A binder for this site on Bacillus ribonuclease HI must suit two kinds of chemistry at once. A loop exposes hydrophobic side chains and backbone groups, while the adjoining helix is crowded with charges, many of them acidic. The structures and outcomes described here were computed, so every statement about binding is a prediction from a modelled interface.

The target sequence was: MNVKIQFTYISKEKVVFESEWLPLDKANKVIKDLSETSRINGLQIIDEKGMEWTPKEARKLLEISASEPHNIRLFFDASFDKDTRDTGVGYVLYYNIGEKEIRLRRSRKLTNIEHSSEAEYIALYHVFDLIEEEELGGLDCMIYGDAKGVIMQMIGEWPCFDENLNRWLDRTEERVKKLKLQPSYRYIDRKQNIEAHRLSKKGMEGIEQDSKLERNGEEERE

The starting design, a 66-residue minibinder, was: GPVTRKDLIAAWRYYRALERAGIPFDEIDRILLGLLEENKDSPEMADFLRKIIALNRAQAAYARAQ

The predicted pose of the binder on its target:
């Protein structure tokens, strides 16, 4: 959430100051410092919708925002053996809530898959199982995958003329709409997608795994 | 003049926008056939539009079978 800080400097001339757009957490730190400064009146923040918030309200808004899930990141991959048609999918969810980081991992075996591109779309479709399980509908998310075709087709930069894959694209968009999501899709290299890849390999081998980890969100200073 | 990749993707995105808006498959077919006629002198665009038309008809057939 981005906001501007606004205040009036009091001298013989009254001058209104307004900041650039800032993340809410940074704005709250600056407001705290400014609230200790004399000759300032009307200290507030203004959100992107033009709503005005007092310093007290801005602190409460930050507390509420931090208590809600945010920084939602999803990773997916599929593994397909063209000789046996053994197929697995792997997907991972990360998000933050308060001081915690949450991670969910899934590995699944698929049956009746004819080619690898379909497996990649099925993996993508099933990342949204994690959104539903964690009740993250209506929130912004980033979706990462190393299947360039799937990513570029979901972004709308590549056409999708394969009838079956286009139907998966449609089903996925329909699911995104029902969940009230507006995902950002990003292509990444396999080296950046190792976790989802390993899970997809486990799924292909018939090892289905569900795990959830909660961790206190410690930053290097941070 | 020559058709660019941007022109092809614009046609693709237009088709997707019609589908997302819930325009019936038969109406999309009529719109795409009109675009094909307008672009009959551009072989690359005409070929691309024929692929989109074929896809829309396949999706219509699939929907009827459900």
């Amino acid at each position: 959430m981005n906001v501007k800080i606004q205040f009036t400097y009091i001298s013989k001339e009254k001058v209104v100051f307004e900041s650039e757009w800032l993340p809410l957490d940074k704005a709250n730190k600056v407001i705290k410092d400014l609230s200790e400064t004399s000759r300032i009146n009307g200290l507030q923040i203004i959100d992107e919708k033009g709503m005005e918030w007092t310093p007290k309200e801005a602190r409460k808004l930050l507390e509420i925002s931090a208590s809600e899930p945010h920084n939602i990141r999803l990773f997916f991959d599929a593994s397909f053996d063209k000789d046996t048609r053994d197929t697995g999918v792997g997907y991972v969810l990360y998000y933050n809530i308060g001081e915690k980081e949450i991670r969910l991992r899934r590995s699944r075996k698929l049956t009746n898959i004819e080619h690898s591109s379909e497996a990649e779309y099925i993996a993508l479709y099933h990342v949204f199982d994690l959104i539903e399980e964690e009740e993250l509908g209506g929130l912004d998310c980033m979706i990462y995958g190393d299947a360039k075709g799937v990513i570029m087709q979901m972004i709308g930069e590549w056409p999708c003329f394969d009838e079956n894959l286009n139907r998966w694209l449609d089903r996925t968009e329909e699911r995104v709409k029902k969940l009230k999501l507006q995902p950002s899709y990003r292509y990444i290299d396999r080296k950046q997608n190792i976790e989802a890849h390993r899970l997809s390999k486990k799924g292909m081998e018939g090892i289905e795994q569900d795990s959830k980890l909660e961790r206190n969100g410690e930053e290097e200073r941070e | 003049g020559p058709v660019t990749r941007k022109d092809l993707i614009a046609a693709w995105r237009y088709y997707r926008a019609l589908e997302r808006a819930g325009i019936p498959f038969d109406e999309i077919d009529r719109i795409l056939l009109g675009l094909l006629e307008e672009n009959k002198d551009s072989p690359e665009m005409a070929d691309f539009l024929r692929k989109i038309i074929a896809l829309n008809r396949a999706q219509a057939a699939y929907a009827r079978a459900q």

Residues numbered above 66 belong to the target, and the others to the binder, which met the site with its first and third helices. Each step was made on, and compared with, the working design, the best found up to that point.

The first step was L55->D, in the third helix, where leucine had rested against F161, E163 and N166. By the model, the variant was far less likely to bind. It had no dependable placement on the target, probably because aspartate removed hydrophobic cover from F161 and brought negative charge near E163.

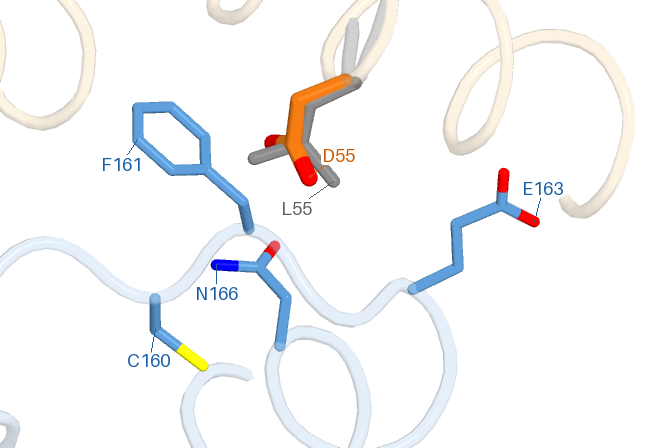
L55->D overlaid on the earlier pose near F161, E163 and N166, with the old side chain gray, the new one orange and target residues blue. Only one of the repeated predictions is pictured each time, with dashes for its possible hydrogen bonds; the text counts only contacts that most of the models share.

I52->D replaced a third-helix isoleucine that had lain against F161. The predicted chance of binding fell steeply, and the model could not settle on a complex. A carboxylate is costly to strip of water, and an aromatic face presumably offered little in return.

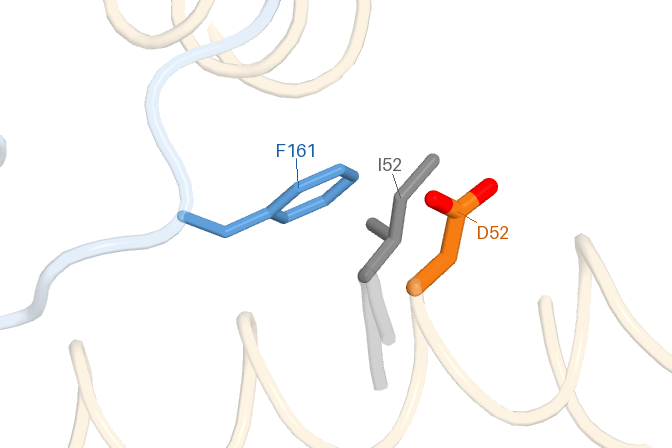
I52->D overlaid on the earlier pose beside F161.

L55->E returned to the leucine touching F161, E163 and N166. This variant was also much less likely to bind, by the model. Its position was uncertain, suggesting that an extra methylene did not offset the acid's charge.

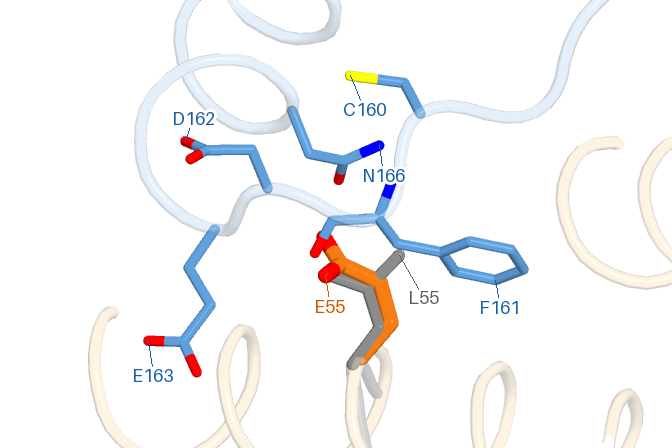
L55->E overlaid on the earlier pose near F161, E163 and N166.

The next step combined R5->A and Y62->E. In the first helix, R5 had hydrogen-bonded to the E157 backbone; in the third, Y62 had leaned on R167. The model judged binding far less likely and gave no reliable arrangement. Either lost contact could have mattered, and the pairing left their effects unresolved.

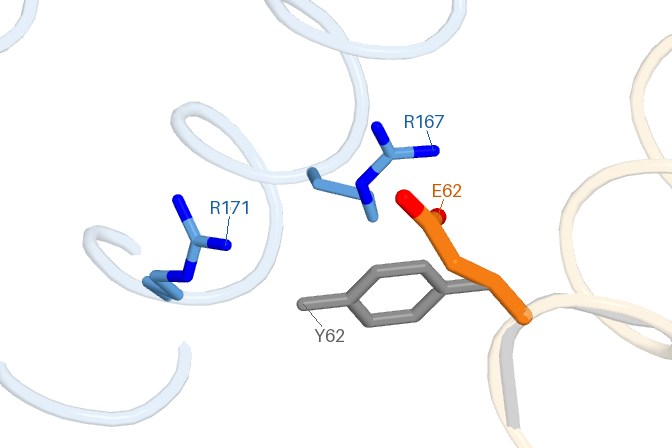
Y62->E overlaid on the earlier pose near R167 and R171.

R16->P exchanged a first-helix arginine that had formed salt bridges with D170 and E173. Binding became much less likely in the model, with no clear docking position. Proline cannot form those bridges and lacks the amide hydrogen a helix needs, so both contact and shape may have suffered.

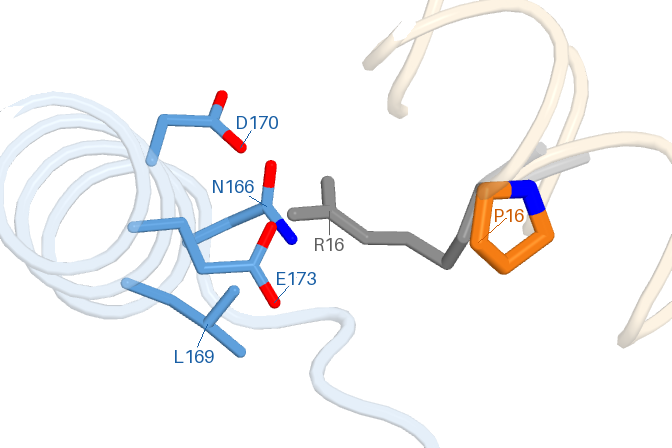
R16->P overlaid on the earlier pose near D170 and E173.

Q59->E altered a third-helix glutamine that had hydrogen-bonded to the E163 backbone and touched R167. The result was far less likely to bind, by the model, and could not be placed with confidence. Glutamate has nearly the same shape, which pointed to the lost donor or the new charge near E163 and D170.

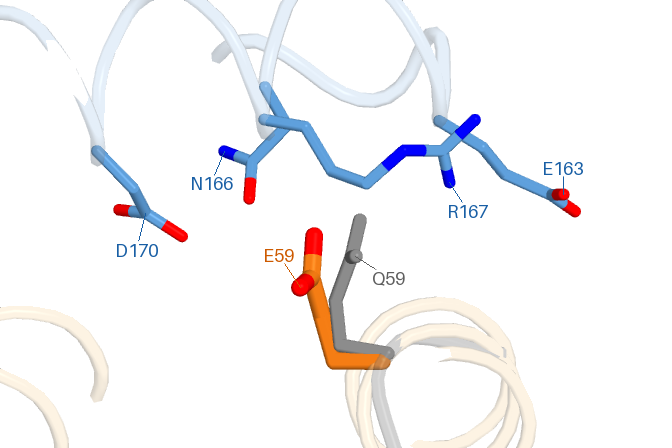
Q59->E overlaid on the earlier pose among E163, N166, R167 and D170.

Q59->N shortened the same glutamine, which had reached E163 and R167. The model found this variant more likely to bind, and it became the working design. N59 kept a neutral amide but only grazed N166 and D170, so the contacts did not explain the gain.

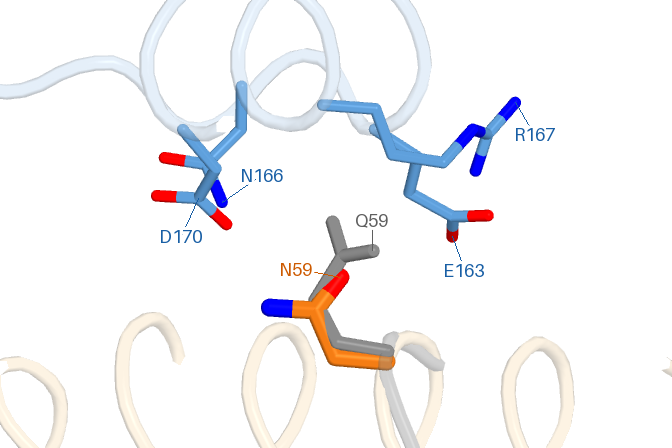
Q59->N among E163, N166, R167 and D170.

R5->H and R13->Q came together in the first helix. R5 had hydrogen-bonded to the E157 backbone, while R13 had bonded to the G156 backbone and formed a salt bridge with E157. Binding was predicted to be far more likely, and both replacements were carried forward. H5 scarcely reached E157, Q13 kept the G156 bond, and I9 now settled against E157. Smaller side chains may have let the helix fit the loop better, although neither replacement could be credited alone.

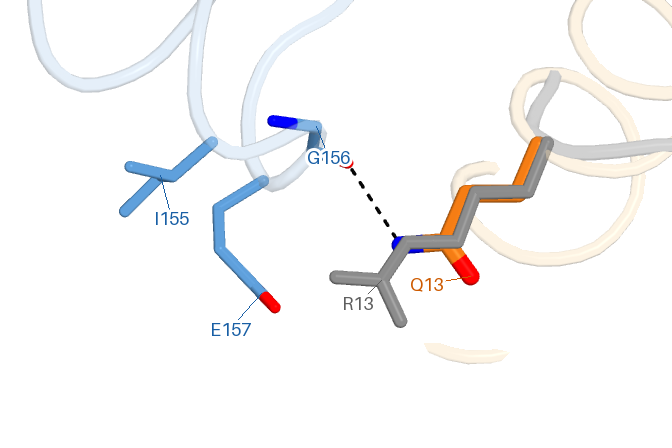
R13->Q beside I155, G156 and E157.

W12->I was paired with Y62->E. The first-helix tryptophan had covered P159, C160 and F161, and the tyrosine had contacted R167. By the model, the pair made binding much less likely, leaving no trustworthy complex. Isoleucine offers less surface than an indole ring, but Y62->E had also featured in an earlier large decline and might have been responsible.

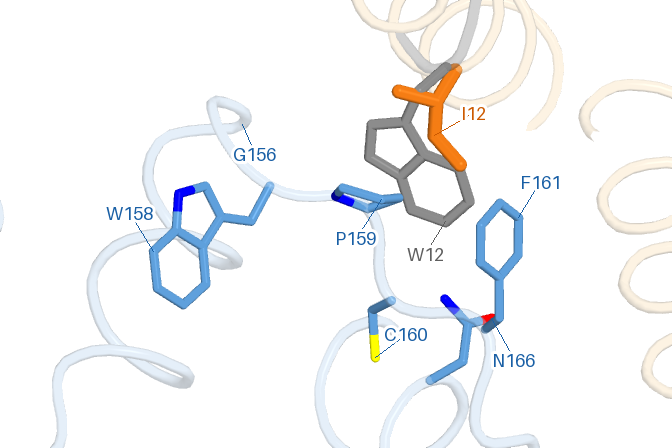
W12->I overlaid on the earlier pose near P159, C160 and F161.

E19->R reversed the charge of a first-helix glutamate that had sat close to the likewise negative D170. The variant was more likely to bind, by the model, and became the working design. R19 formed a salt bridge with D170, plausibly turning repulsion into attraction. Elsewhere, R20 gained a backbone hydrogen bond with K177, and N59 now touched and hydrogen-bonded to R167.

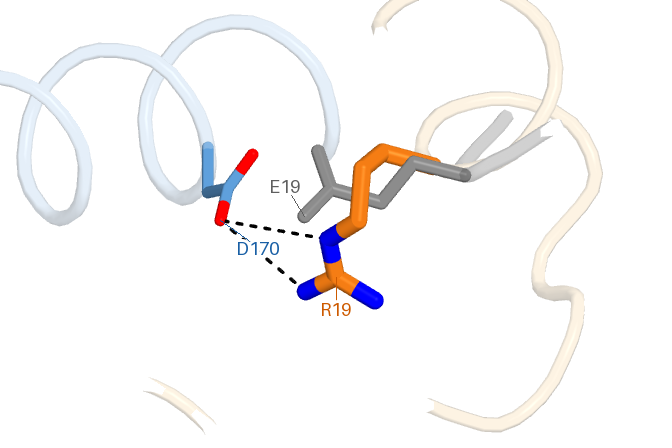
E19->R beside D170.

Q13->E and R16->Q changed the hydrogen-bond donor to G156 and the arginine bridging D170 and E173. Predicted binding became far less likely. Both new residues only brushed those partners, and N59 lost hold of R167. Glutamate cannot donate to a backbone carbonyl and glutamine cannot form salt bridges, so either could have contributed.

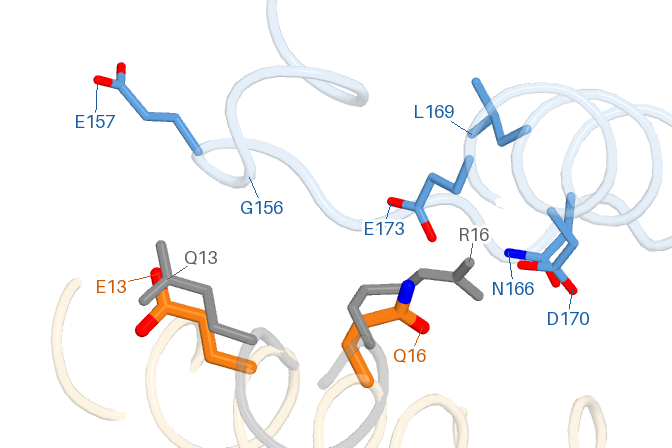
Q13->E and R16->Q near G156, E157, D170 and E173.

I52->Y enlarged the isoleucine lying against F161. The model rated the variant much less likely to bind. Y52 still touched F161, but W12 and L55 no longer did, and N59 stopped resting on R167. W12 instead met G156 and hydrogen-bonded to the W158 backbone, while R16 touched L169. The bulky ring apparently disturbed the shared fit around F161, and the new contacts did not compensate.

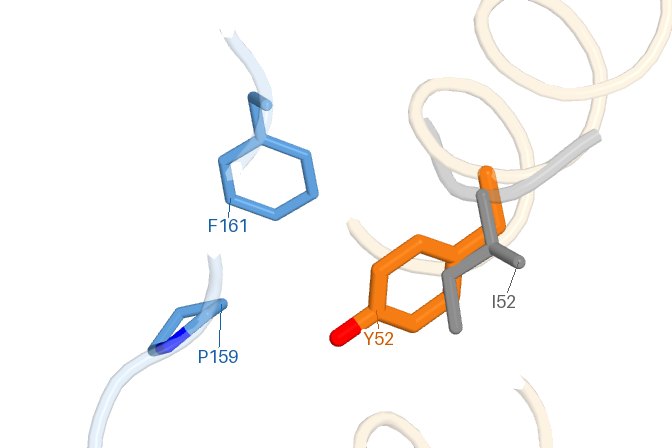
I52->Y beside P159 and F161.

F48->H and L55->R were both in the third helix, where F48 had touched P159 and F161, and L55 had touched F161, E163 and N166. Together they left the design far less likely to bind, by the model. R55 kept the leucine's contacts and added a hydrogen bond to the F161 backbone and a salt bridge with E163. However, H48 retained only F161, A58 parted from E163, and N59 from R167. The new polar bonds seemed not to repay the poorer hydrophobic fit, though the replacements' shares were unknown.

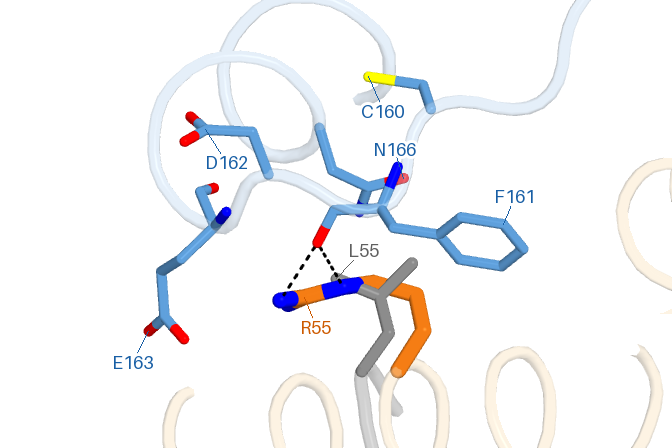
L55->R near F161, E163 and N166.

Q13->I replaced the glutamine bonded to the G156 backbone. This made binding less likely in the model. I13 hardly reached G156, and the close contacts of I9 with E157 and N59 with R167 disappeared. Since arginine and glutamine had both made the G156 bond, a side-chain donor appeared useful here.

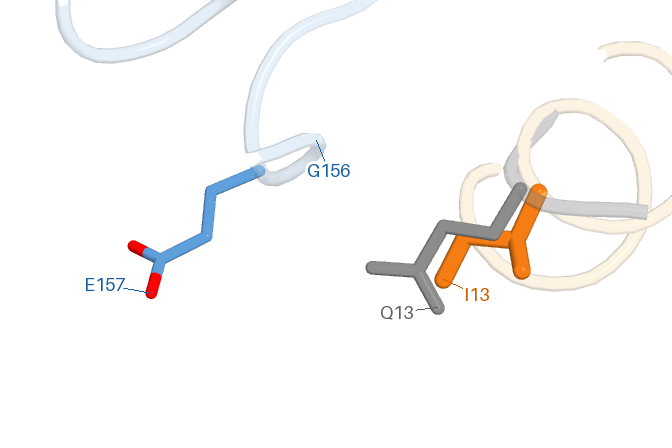
Q13->I beside G156 and E157.

Y62->L exchanged the tyrosine resting on R167 for an aliphatic residue. The variant was less likely to bind, by the model. L62 still touched R167, although N59 lost its contacts there. An aromatic face may suit arginine's flat, positive group better than either leucine or glutamate.

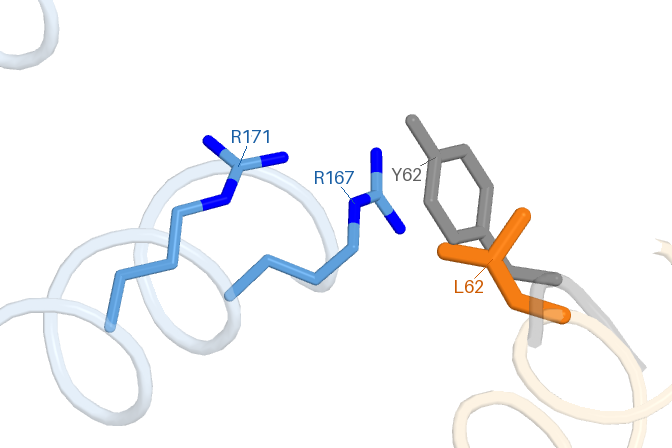
Y62->L beside R167 and R171.

R20->Y replaced a first-helix arginine that had lain against E173, formed a salt bridge with it and shared a backbone hydrogen bond with K177. The predicted likelihood of binding was essentially unchanged, and the working design kept arginine. Y20 preserved the backbone bond and rested on E173 and K177, perhaps offsetting the lost bridge. N59 again lost R167, suggesting that this contact alone did not explain the earlier declines.

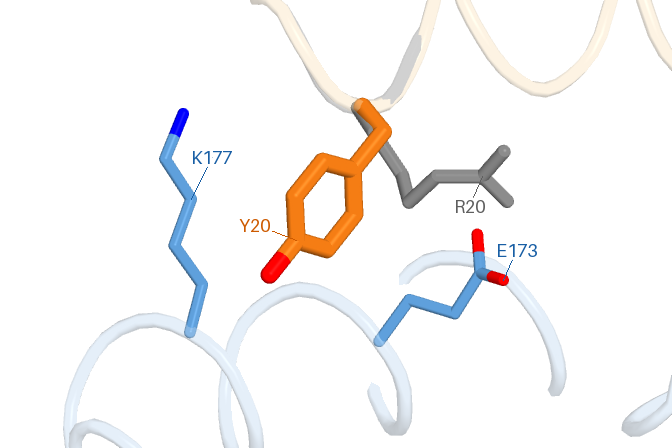
R20->Y beside E173 and K177.

The best design overall carried R5->H, R13->Q, E19->R and Q59->N. Its interface was confidently modelled, and it was predicted to be far more likely to bind than the start.

Its sequence was: GPVTHKDLIAAWQYYRALRRAGIPFDEIDRILLGLLEENKDSPEMADFLRKIIALNRANAAYARAQ

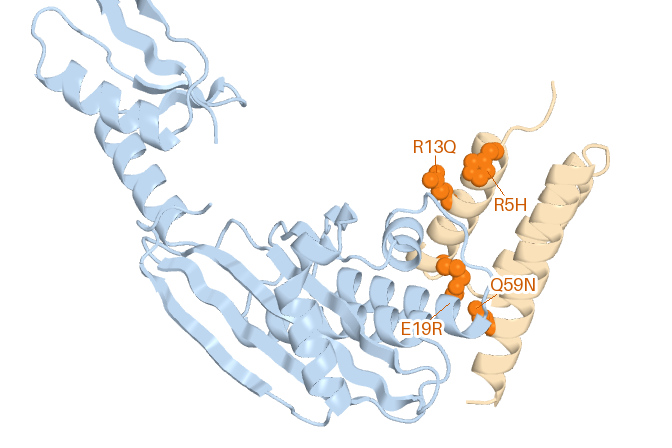
The final complex, with the target pale blue, the binder pale orange and side chains differing from the start as orange spheres.

For this target, the predictions favored a closely fitted hydrophobic group around P159 and F161, supplied by W12, F48, I52 and L55, with I9 alongside. Acids at 52 or 55 and a bulky ring at 52 were disfavored; the evidence for W12 and F48 came only from paired replacements. Along the loop, the model preferred a hydrogen-bond donor at 13 for G156, with Q13 and H5 together outperforming two arginines. Opposite D170 and E173, it favored arginine at 16 and 19, with no proline in that helix at 16, while position 20 accepted arginine or tyrosine. Near R167, it favored a short neutral amide at 59, where an acid should be avoided, and an aromatic ring at 62.